A phenylalanine at the end of a strand marks the binding site on this target, a non-specific serine/threonine protein kinase from Gemmatimonadota. The binder is a 64-residue minibinder. All structures and binding effects here are computed predictions, not experimental findings.

Target: MPFVAGETLRQVMRRERTLPIDRAVRVATDVLDALGHAHDHGLAHRDIKPDNIVLSADGGGAILVDFGIARAIASSGEDRVTRSGFVVGTEEYMSPEQAGGSPDIDGRTDIYSLGVVLFEALAGRPPFAAASAAAVLDMQQHAPPPDLRKLRRDTPRALSDTVMKSLSKAREARWQTAADMRQALLPYAAAT

Starting binder: MLRIEYENFILEIDENIVIIREKGSEMGMTLFDANLRKQLKNGTLSEEYIKMYVEIFREMKKRR

Predicted starting complex, target first:
Amino acid sequence: MPFVAGETLRQVMRRERTLPIDRAVRVATDVLDALGHAHDHGLAHRDIKPDNIVLSADGGGAILVDFGIARAIASSGEDRVTRSGFVVGTEEYMSPEQAGGSPDIDGRTDIYSLGVVLFEALAGRPPFAAASAAAVLDMQQHAPPPDLRKLRRDTPRALSDTVMKSLSKAREARWQTAADMRQALLPYAAAT
Amino acid sequence: MLRIEYENFILEIDENIVIIREKGSEMGMTLFDANLRKQLKNGTLSEEYIKMYVEIFREMKKRR
Repeated sequence: MPFVAGETLRQVMRRERTLPIDRAVRVATDVLDALGHAHDHGLAHRDIKPDNIVLSADGGGAILVDFGIARAIASSGEDRVTRSGFVVGTEEYMSPEQAGGSPDIDGRTDIYSLGVVLFEALAGRPPFAAASAAAVLDMQQHAPPPDLRKLRRDTPRALSDTVMKSLSKAREARWQTAADMRQALLPYAAAT
Repeated sequence: MLRIEYENFILEIDENIVIIREKGSEMGMTLFDANLRKQLKNGTLSEEYIKMYVEIFREMKKRR
């Protein structure tokens, strides 16, 4: 039997557009579990997007990855990468605070970005898309996200409310921990 | 911290985090795998699980 590395969530969504609700939620809960550990150590990922989420080949789970961060560690230098060390995420997944250039970023930025990923996995598109990066960044900061249930009618109300809370512009209005958001999602996760 | 050498790769594991890199390279990848602790048996990982991480590294490197 051939050994096949898992696909990224980006690859799966390009092929299939949307995921079944239980699968999308299982991916999100696996990512939230991993984020909870990082956030407990004072680290935000800051680049949550489908390209950085790998689905296991056995269909059992999802692994969050960050290519290149070990290079910065191995080269021992924030100084060596200071000009290129500014993290430029993909605009469609940036939190409002990232889009606004805030120097004060915490784990709630990852909560928002995962909300964008989950929205896209369910609806088939991210909440905000436009022809220019500047327009997307403005919408991240100021525009209300579309109603998920109008884009995916079979979404349970409580699930939609969970996703929409993660997409609150004010980070104080979002889920305050990865664990709280994960707990709210668990009723909708695929059984393993 | 657990250190595993497999083929031309070095894996360094702490809790649910794996840092994987090629020997002689400063380039690497950090994986956050919530199921990692369940996969550790007698202080190590099965070859199949290590191969999965190596394949992920190869795929992500190709997309760089």

That phenylalanine is the target's Phe67. The binder's fourth strand runs beside it, making backbone hydrogen bonds to target Leu64, Asp66 and Gly68, while its second helix covers target Val54, Ile63, Val65 and Phe67. Each step is compared with the reference, the best design so far.

## Step 1

Up, down or flat: binding after p.Glu15Tyr and p.Arg63Thr?

Prediction: Up. In a binder loop, Glu15 only grazes target His37 and His41, whereas Tyr15 rests against His37, plausibly a good ring-to-ring match. On the second helix, Thr63 gives up the hydrogen bond from Arg63 to target Gln11. Neither edit is isolated, and both enter the reference.

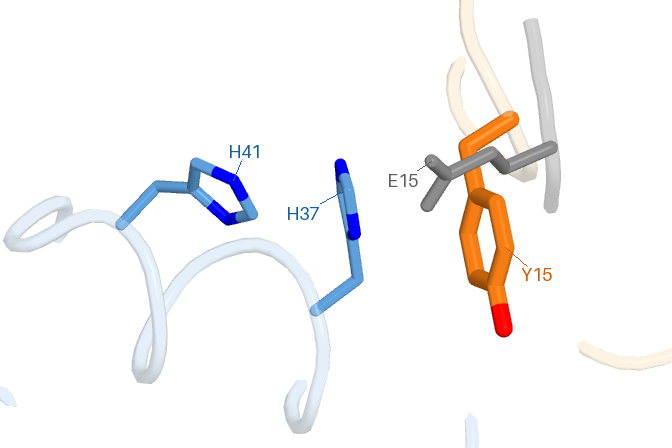
The p.Glu15Tyr edit beside target His37 and His41, with the old side chain gray, the new one orange and target residues blue. Only one of the repeated predictions is pictured each time, with dashes for its possible hydrogen bonds; some don't hold up in repeat predictions, and the text doesn't count them.

## Step 2

How should the variant with p.Glu12Asp and p.Met52Phe rank against the reference?

Prediction: Below it. On the binder's second strand, Asp12 loses the light touch of Glu12 on target Ala72 and Ile73. Helical Met52 lies against target Phe3 and Ile63; Phe52 keeps Ile63 but trades Phe3 for Ala5, Gly6, Ser56 and Ala57. The pose shifts and binder Asn16 loses its hydrogen bond, so the rigid ring may be displacing the binder.

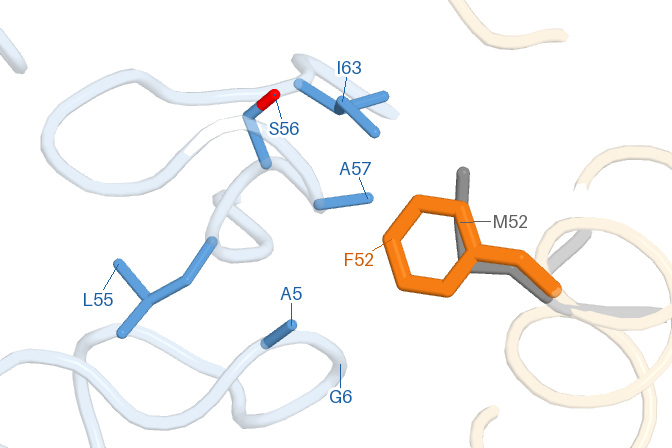
The p.Met52Phe edit near target Ala5, Gly6, Ser56, Ala57 and Ile63, with the old binder laid onto the new pose.

## Step 3

Better, worse or tie: which tag suits p.Glu48Lys with p.Lys61Gln?

Prediction: Worse. Both sit on the binder's second helix. Glu48 touches target Pro2, while Lys48 finds no lasting partner. Lys61 lies against target Phe67, which Gln61 hardly reaches. Lysine's longer hydrocarbon stem may cover the ring better, though the charge reversal at 48 could also matter.

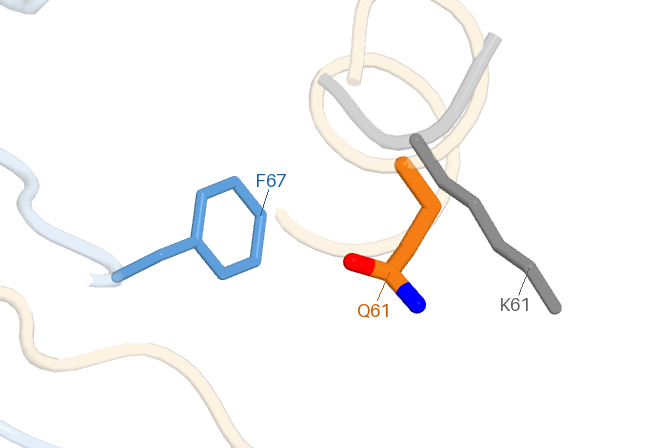
The p.Lys61Gln edit beside target Phe67.

## Step 4

Which binds more tightly, the p.Phe32Thr variant or the reference?

Prediction: The reference, by far. On the binder's fourth strand, Phe32 contacts target His45 and Leu64. Thr32 keeps Leu64 and the backbone hydrogen bond, and touches target Ala34, but loses His45. Strand pairing alone seems insufficient: a small polar side chain probably leaves this spot underfilled.

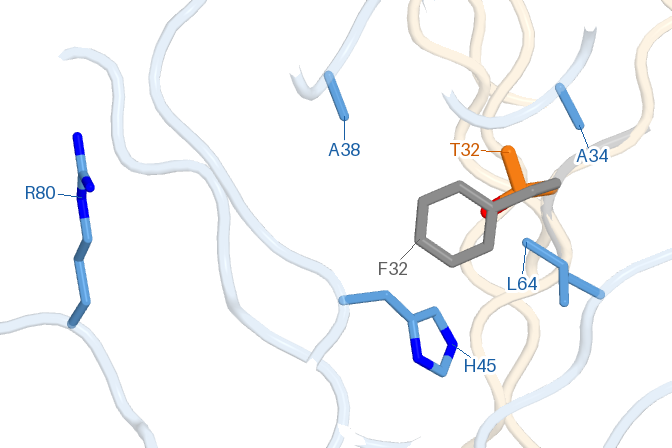
The p.Phe32Thr edit among target Ala34, Ala38, His45, Leu64 and Arg80.

## Step 5

Would p.Met27Ile tighten or loosen the grip?

Prediction: Loosen it. From the loop before the binder's fourth strand, Met27 touches target Phe67 and Gly68, while Ile27 reaches only Phe67. A long, flexible chain apparently follows this surface better than a short, branched one.

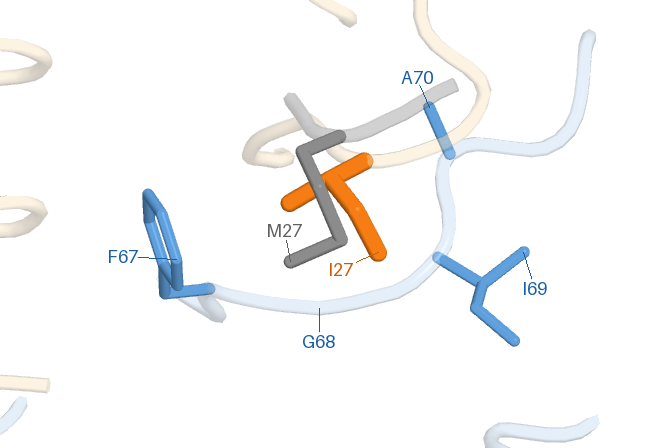
The p.Met27Ile edit near target Phe67, Gly68, Ile69 and Ala70.

## Step 6

Is the p.Ala34Phe variant a stronger or weaker candidate?

Prediction: Much weaker, it seems. Binder Ala34, just past the fourth strand, nestles against Asp33 and Ala34 of a target helix. With phenylalanine, no reliable complex emerges, suggesting there is too little room for a ring.

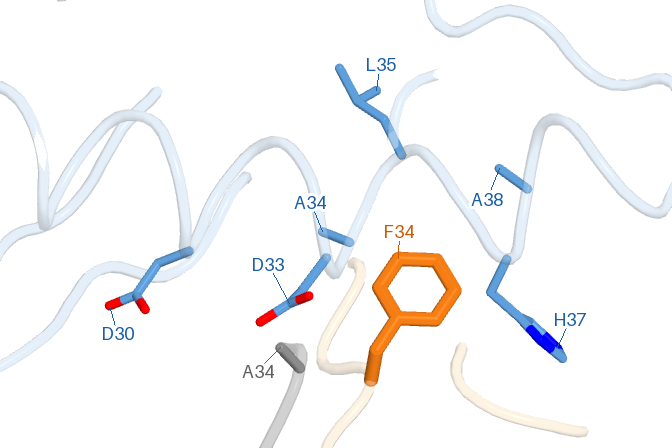
The p.Ala34Phe edit facing target Asp30, Asp33, Ala34 and His37.

## Step 7

Does binding go up, go down or stay flat after p.Asn16Asp and p.Phe57Pro?

Prediction: Sharply down. Binder loop residue Asn16 hydrogen-bonds to the backbone of target Ala34, and helical Phe57 meets target Phe67. The variant has no dependable pose. Aspartate lacks asparagine's side-chain hydrogen donor, and proline both removes the aromatic ring and tends to break helices, so either could contribute.

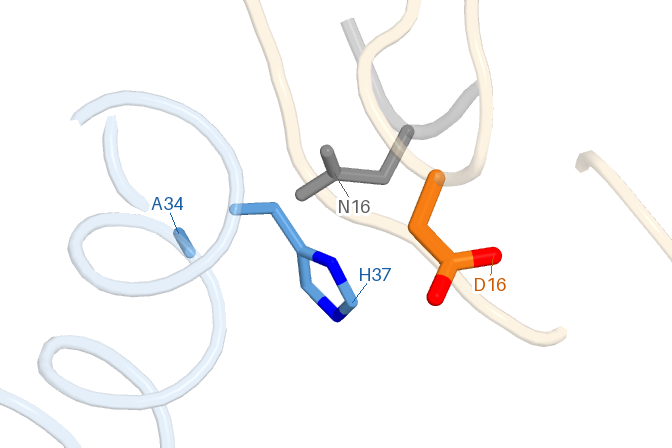
The p.Asn16Asp edit near target Ala34 and His37.

## Step 8

Where should p.Ile13Tyr with p.Met29Glu rank relative to the reference?

Prediction: Far below. Ile13, on the binder's second strand, only brushes target Ile73, while Met29, on the fourth, lies over target Val65 and Phe67. The variant's placement is uncertain. A charge on that hydrophobic patch is a likely cost, but the tyrosine may share the blame.

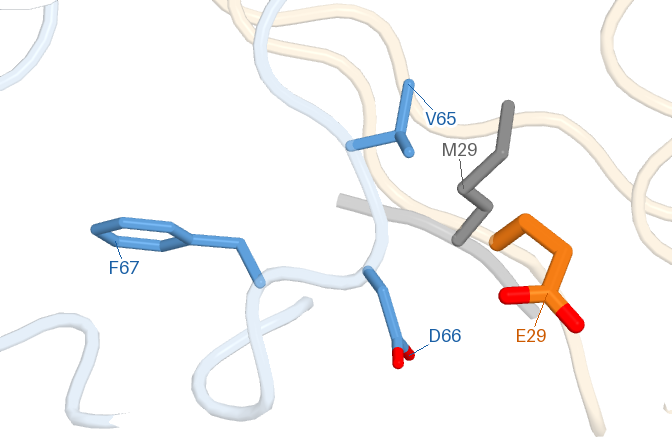
The p.Met29Glu edit beside target Val65, Asp66 and Phe67.

## Step 9

Should p.Tyr49Phe be tagged better, worse or tie?

Prediction: Worse, by a wide margin. Tyr49, on the binder's second helix, leans on target Phe3, but Phe49 holds no stable contact. Binder Met60 also leaves target Val65, and binder Glu26 loses a backbone hydrogen bond to target Ala70. The contacts do not explain why removing a hydroxyl costs so much.

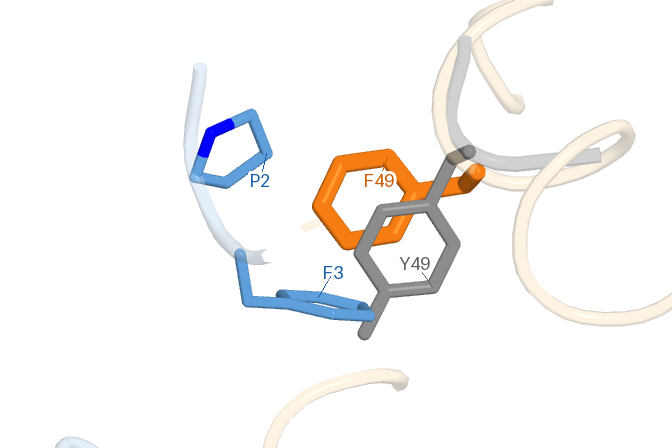
The p.Tyr49Phe edit near target Pro2 and Phe3.

## Step 10

Compare the variant carrying p.Leu31Phe and p.Phe32Gln with the reference: which binds more tightly?

Prediction: The reference does, by a large margin. On the binder's fourth strand, Phe31 covers target Ile63 and Val65, as Leu31 does. Gln32 keeps the strand pairing and its contact with target Leu64, and hydrogen-bonds to the backbone of target Ala34, but loses His45. This echoes step 4, suggesting that a polar bond cannot replace the ring, although Phe31 may also hurt.

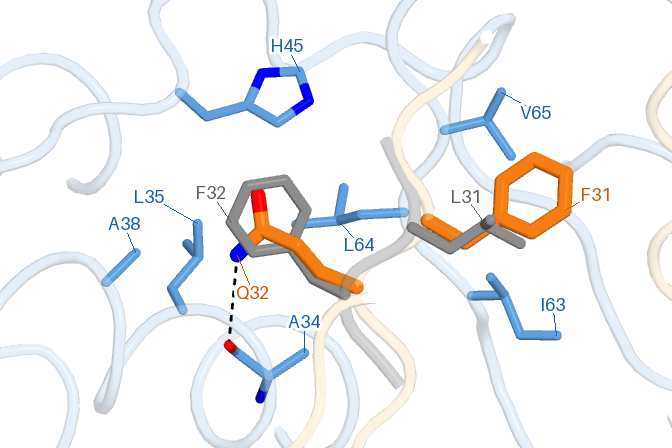
The p.Leu31Phe and p.Phe32Gln edits among target Ala34, His45, Ile63, Leu64 and Val65.

## Step 11

Do p.Ile13Arg and p.Met60Ile tighten or loosen the hold?

Prediction: Loosen it greatly. Binder Arg13 loses the faint contact of Ile13 with target Ile73. On the second helix, Ile60 touches target Phe67, whereas Met60 reaches Val65. The pose moves and new contacts form, but binder Tyr15 leaves target His37 and binder Asn16 loses its hydrogen bond. Either edit could drive the shift.

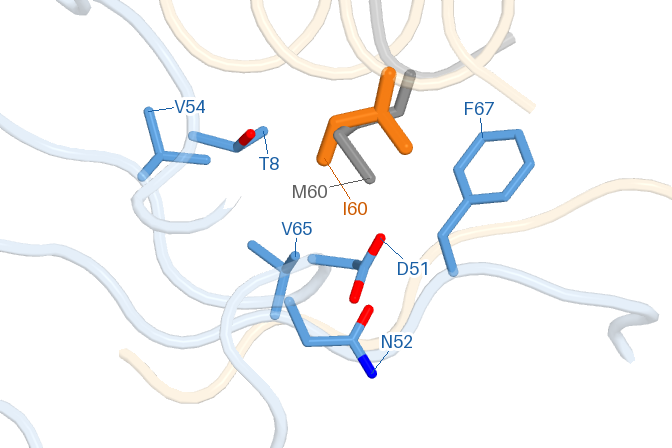
The p.Met60Ile edit near target Asn52, Val54, Val65 and Phe67.

## Step 12

Would p.Tyr15Glu with p.Phe57Asn make a stronger or weaker candidate?

Prediction: Far weaker, it seems. The binder gives up the rings that meet target His37 and Phe67, and no trustworthy pose remains. The starting design docks with Glu15, so suspicion falls mainly on the small, polar Asn57 facing a hydrophobic surface.

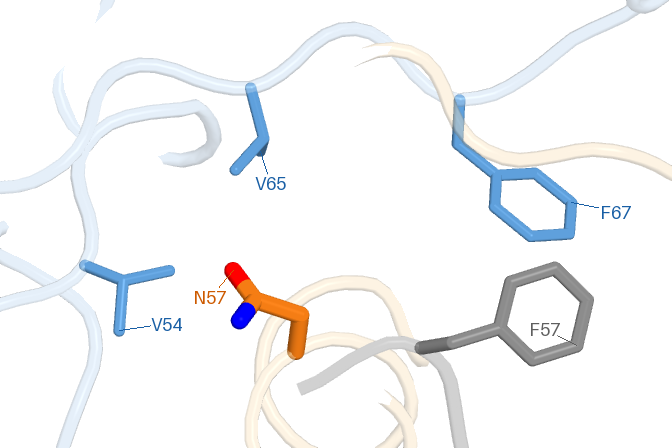
The p.Phe57Asn edit near target Val54, Val65 and Phe67, with the variant laid onto the earlier design's pose.

## Step 13

Up, down or flat: binding after p.Tyr49Lys?

Prediction: Steeply down. Binder Lys49 exchanges the tyrosine's contact with target Phe3 for a salt bridge to target Asp58. The pose shifts, and contacts with target Ala70, Ala72 and Ile73 are lost. Together with step 9, this suggests that tyrosine itself helps seat the helix, and that a charge pair is no substitute.

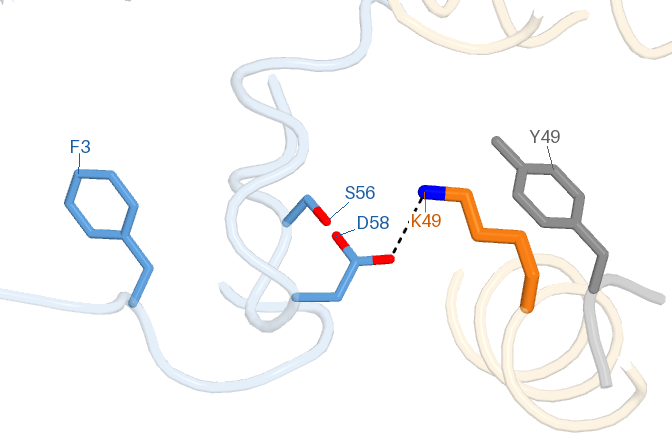
The p.Tyr49Lys edit near target Phe3, Ser56 and Asp58.

## Step 14

How should the p.Ile17Thr variant rank against the reference?

Prediction: Below it. On the binder's third strand, Ile17 skims target His37, Ala38 and Ile73, while Thr17 skims only Ile73. Nearby, binder Ile19 leaves target Ala72. Even light hydrophobic coverage seems useful here.

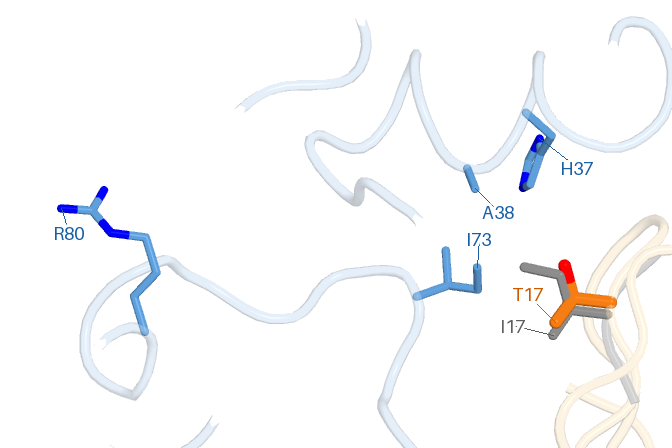
The p.Ile17Thr edit among target His37, Ala38, Ile73 and Arg80.

## Step 15

Which tag fits p.Asn16Asp with p.Glu48Asp: better, worse or tie?

Prediction: Worse. Binder Asp16 rests on target His37 in place of asparagine's hydrogen bond to the backbone of target Ala34, probably because it cannot donate one. The shortened Asp48 loses target Pro2. Binder Tyr15 gains target His41 without offsetting the losses. Since Asp16 permits a pose here, proline is the likelier cause of the collapse in step 7.

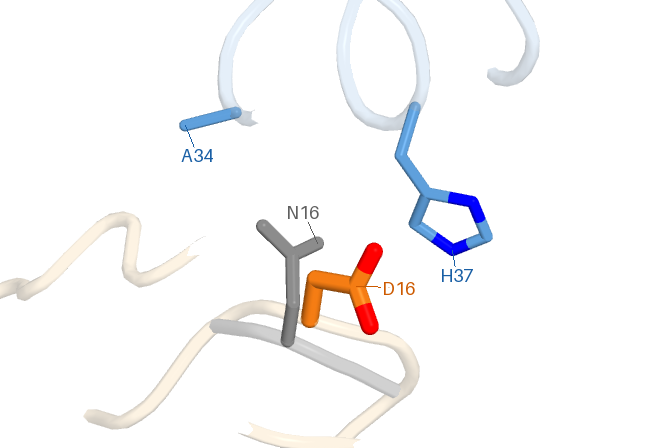
The p.Asn16Asp edit beside target Ala34 and His37.

## Step 16

Which binds more tightly, the p.Phe32Trp variant or the reference?

Prediction: The p.Phe32Trp variant. Binder Trp32 keeps target His45, Leu64 and the backbone hydrogen bond, and also reaches target Ala34, Leu35, Ala38 and Leu43. The larger ring seems to fill a mostly hydrophobic pocket that phenylalanine only partly occupies. Binder Arg64 gains a hydrogen bond to target Asn52, while some contacts around target Ala70, Ala72 and Ile73 drop away. This edit joins the reference.

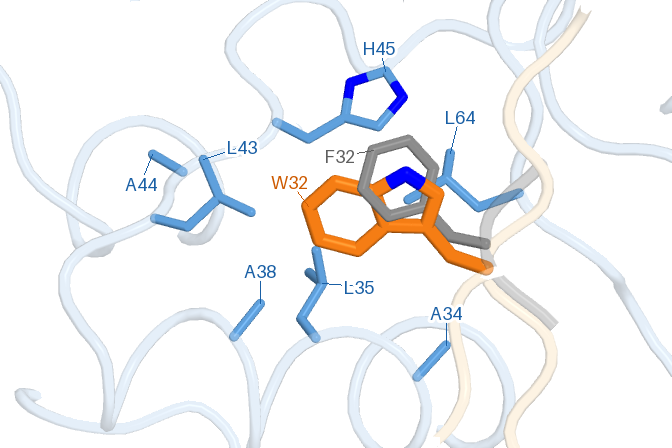
The p.Phe32Trp edit among target Ala34, Leu35, Ala38, Leu43, His45 and Leu64.

## Step 17

Would p.Tyr15Trp and p.Phe57Gly tighten or loosen the grip?

Prediction: Loosen it severely. Binder Tyr15 meets target His37 and binder Phe57 meets target Phe67, but the variant has no convincing pose. Glycine removes the side chain and tends to destabilize helices, making it the likelier cause; Trp15 cannot be judged separately.

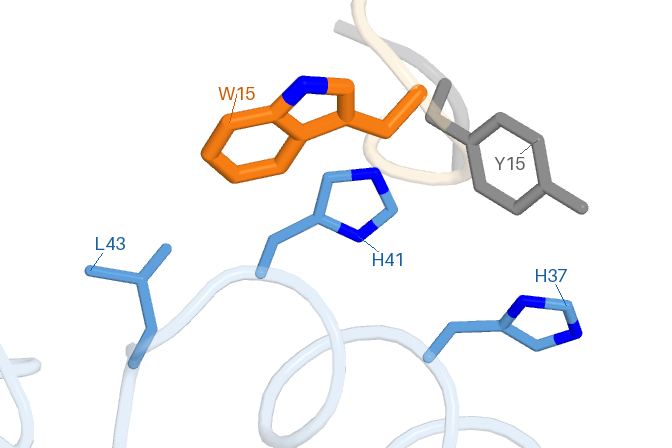
The p.Tyr15Trp edit near target His37, His41 and Leu43.

## What the target wants

The best design comes from step 16 and carries p.Glu15Tyr, p.Phe32Trp and p.Arg63Thr. It is predicted to bind far better than the start, with a confidently modelled interface.

Final binder: MLRIEYENFILEIDYNIVIIREKGSEMGMTLWDANLRKQLKNGTLSEEYIKMYVEIFREMKKTR

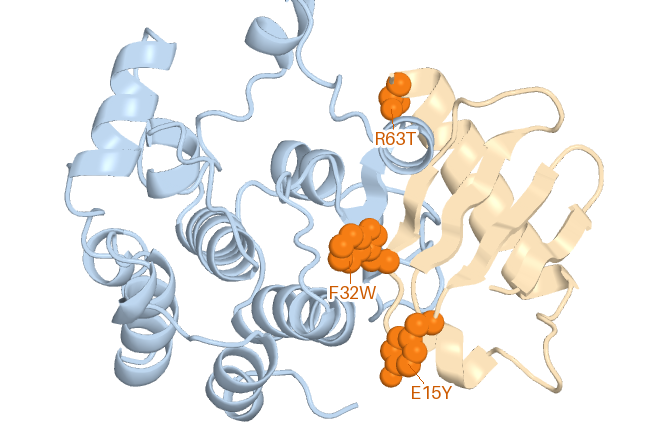
The final complex, with the target pale blue, the binder pale orange and side chains that differ from the start as orange spheres.

The predictions favor a binder strand paired with target Leu64, Asp66 and Gly68, carrying a large aromatic residue at binder position 32, with tryptophan the best tried. They also favor hydrophobic cover over target Val54, Ile63, Val65 and Phe67, supplied by binder Met29, Leu31, Met52, Ile56, Phe57, Met60 and the stem of Lys61. Most evidence for that cover comes from paired edits, though every variant lacking Phe57 loses its pose.

Around this core, the preferred binder residues are a flexible Met27, a small Ala34, a hydrophobic Ile17 and tyrosine at 49. Tyr15 against target His37 and a hydrogen donor at binder position 16 have more tentative support.

The predictions argue against bulk at binder position 34, polar replacements at 29, 32 or 57, and proline or glycine at 57 in the helix. New contacts are not expected to help if they come with a shift that breaks existing ones.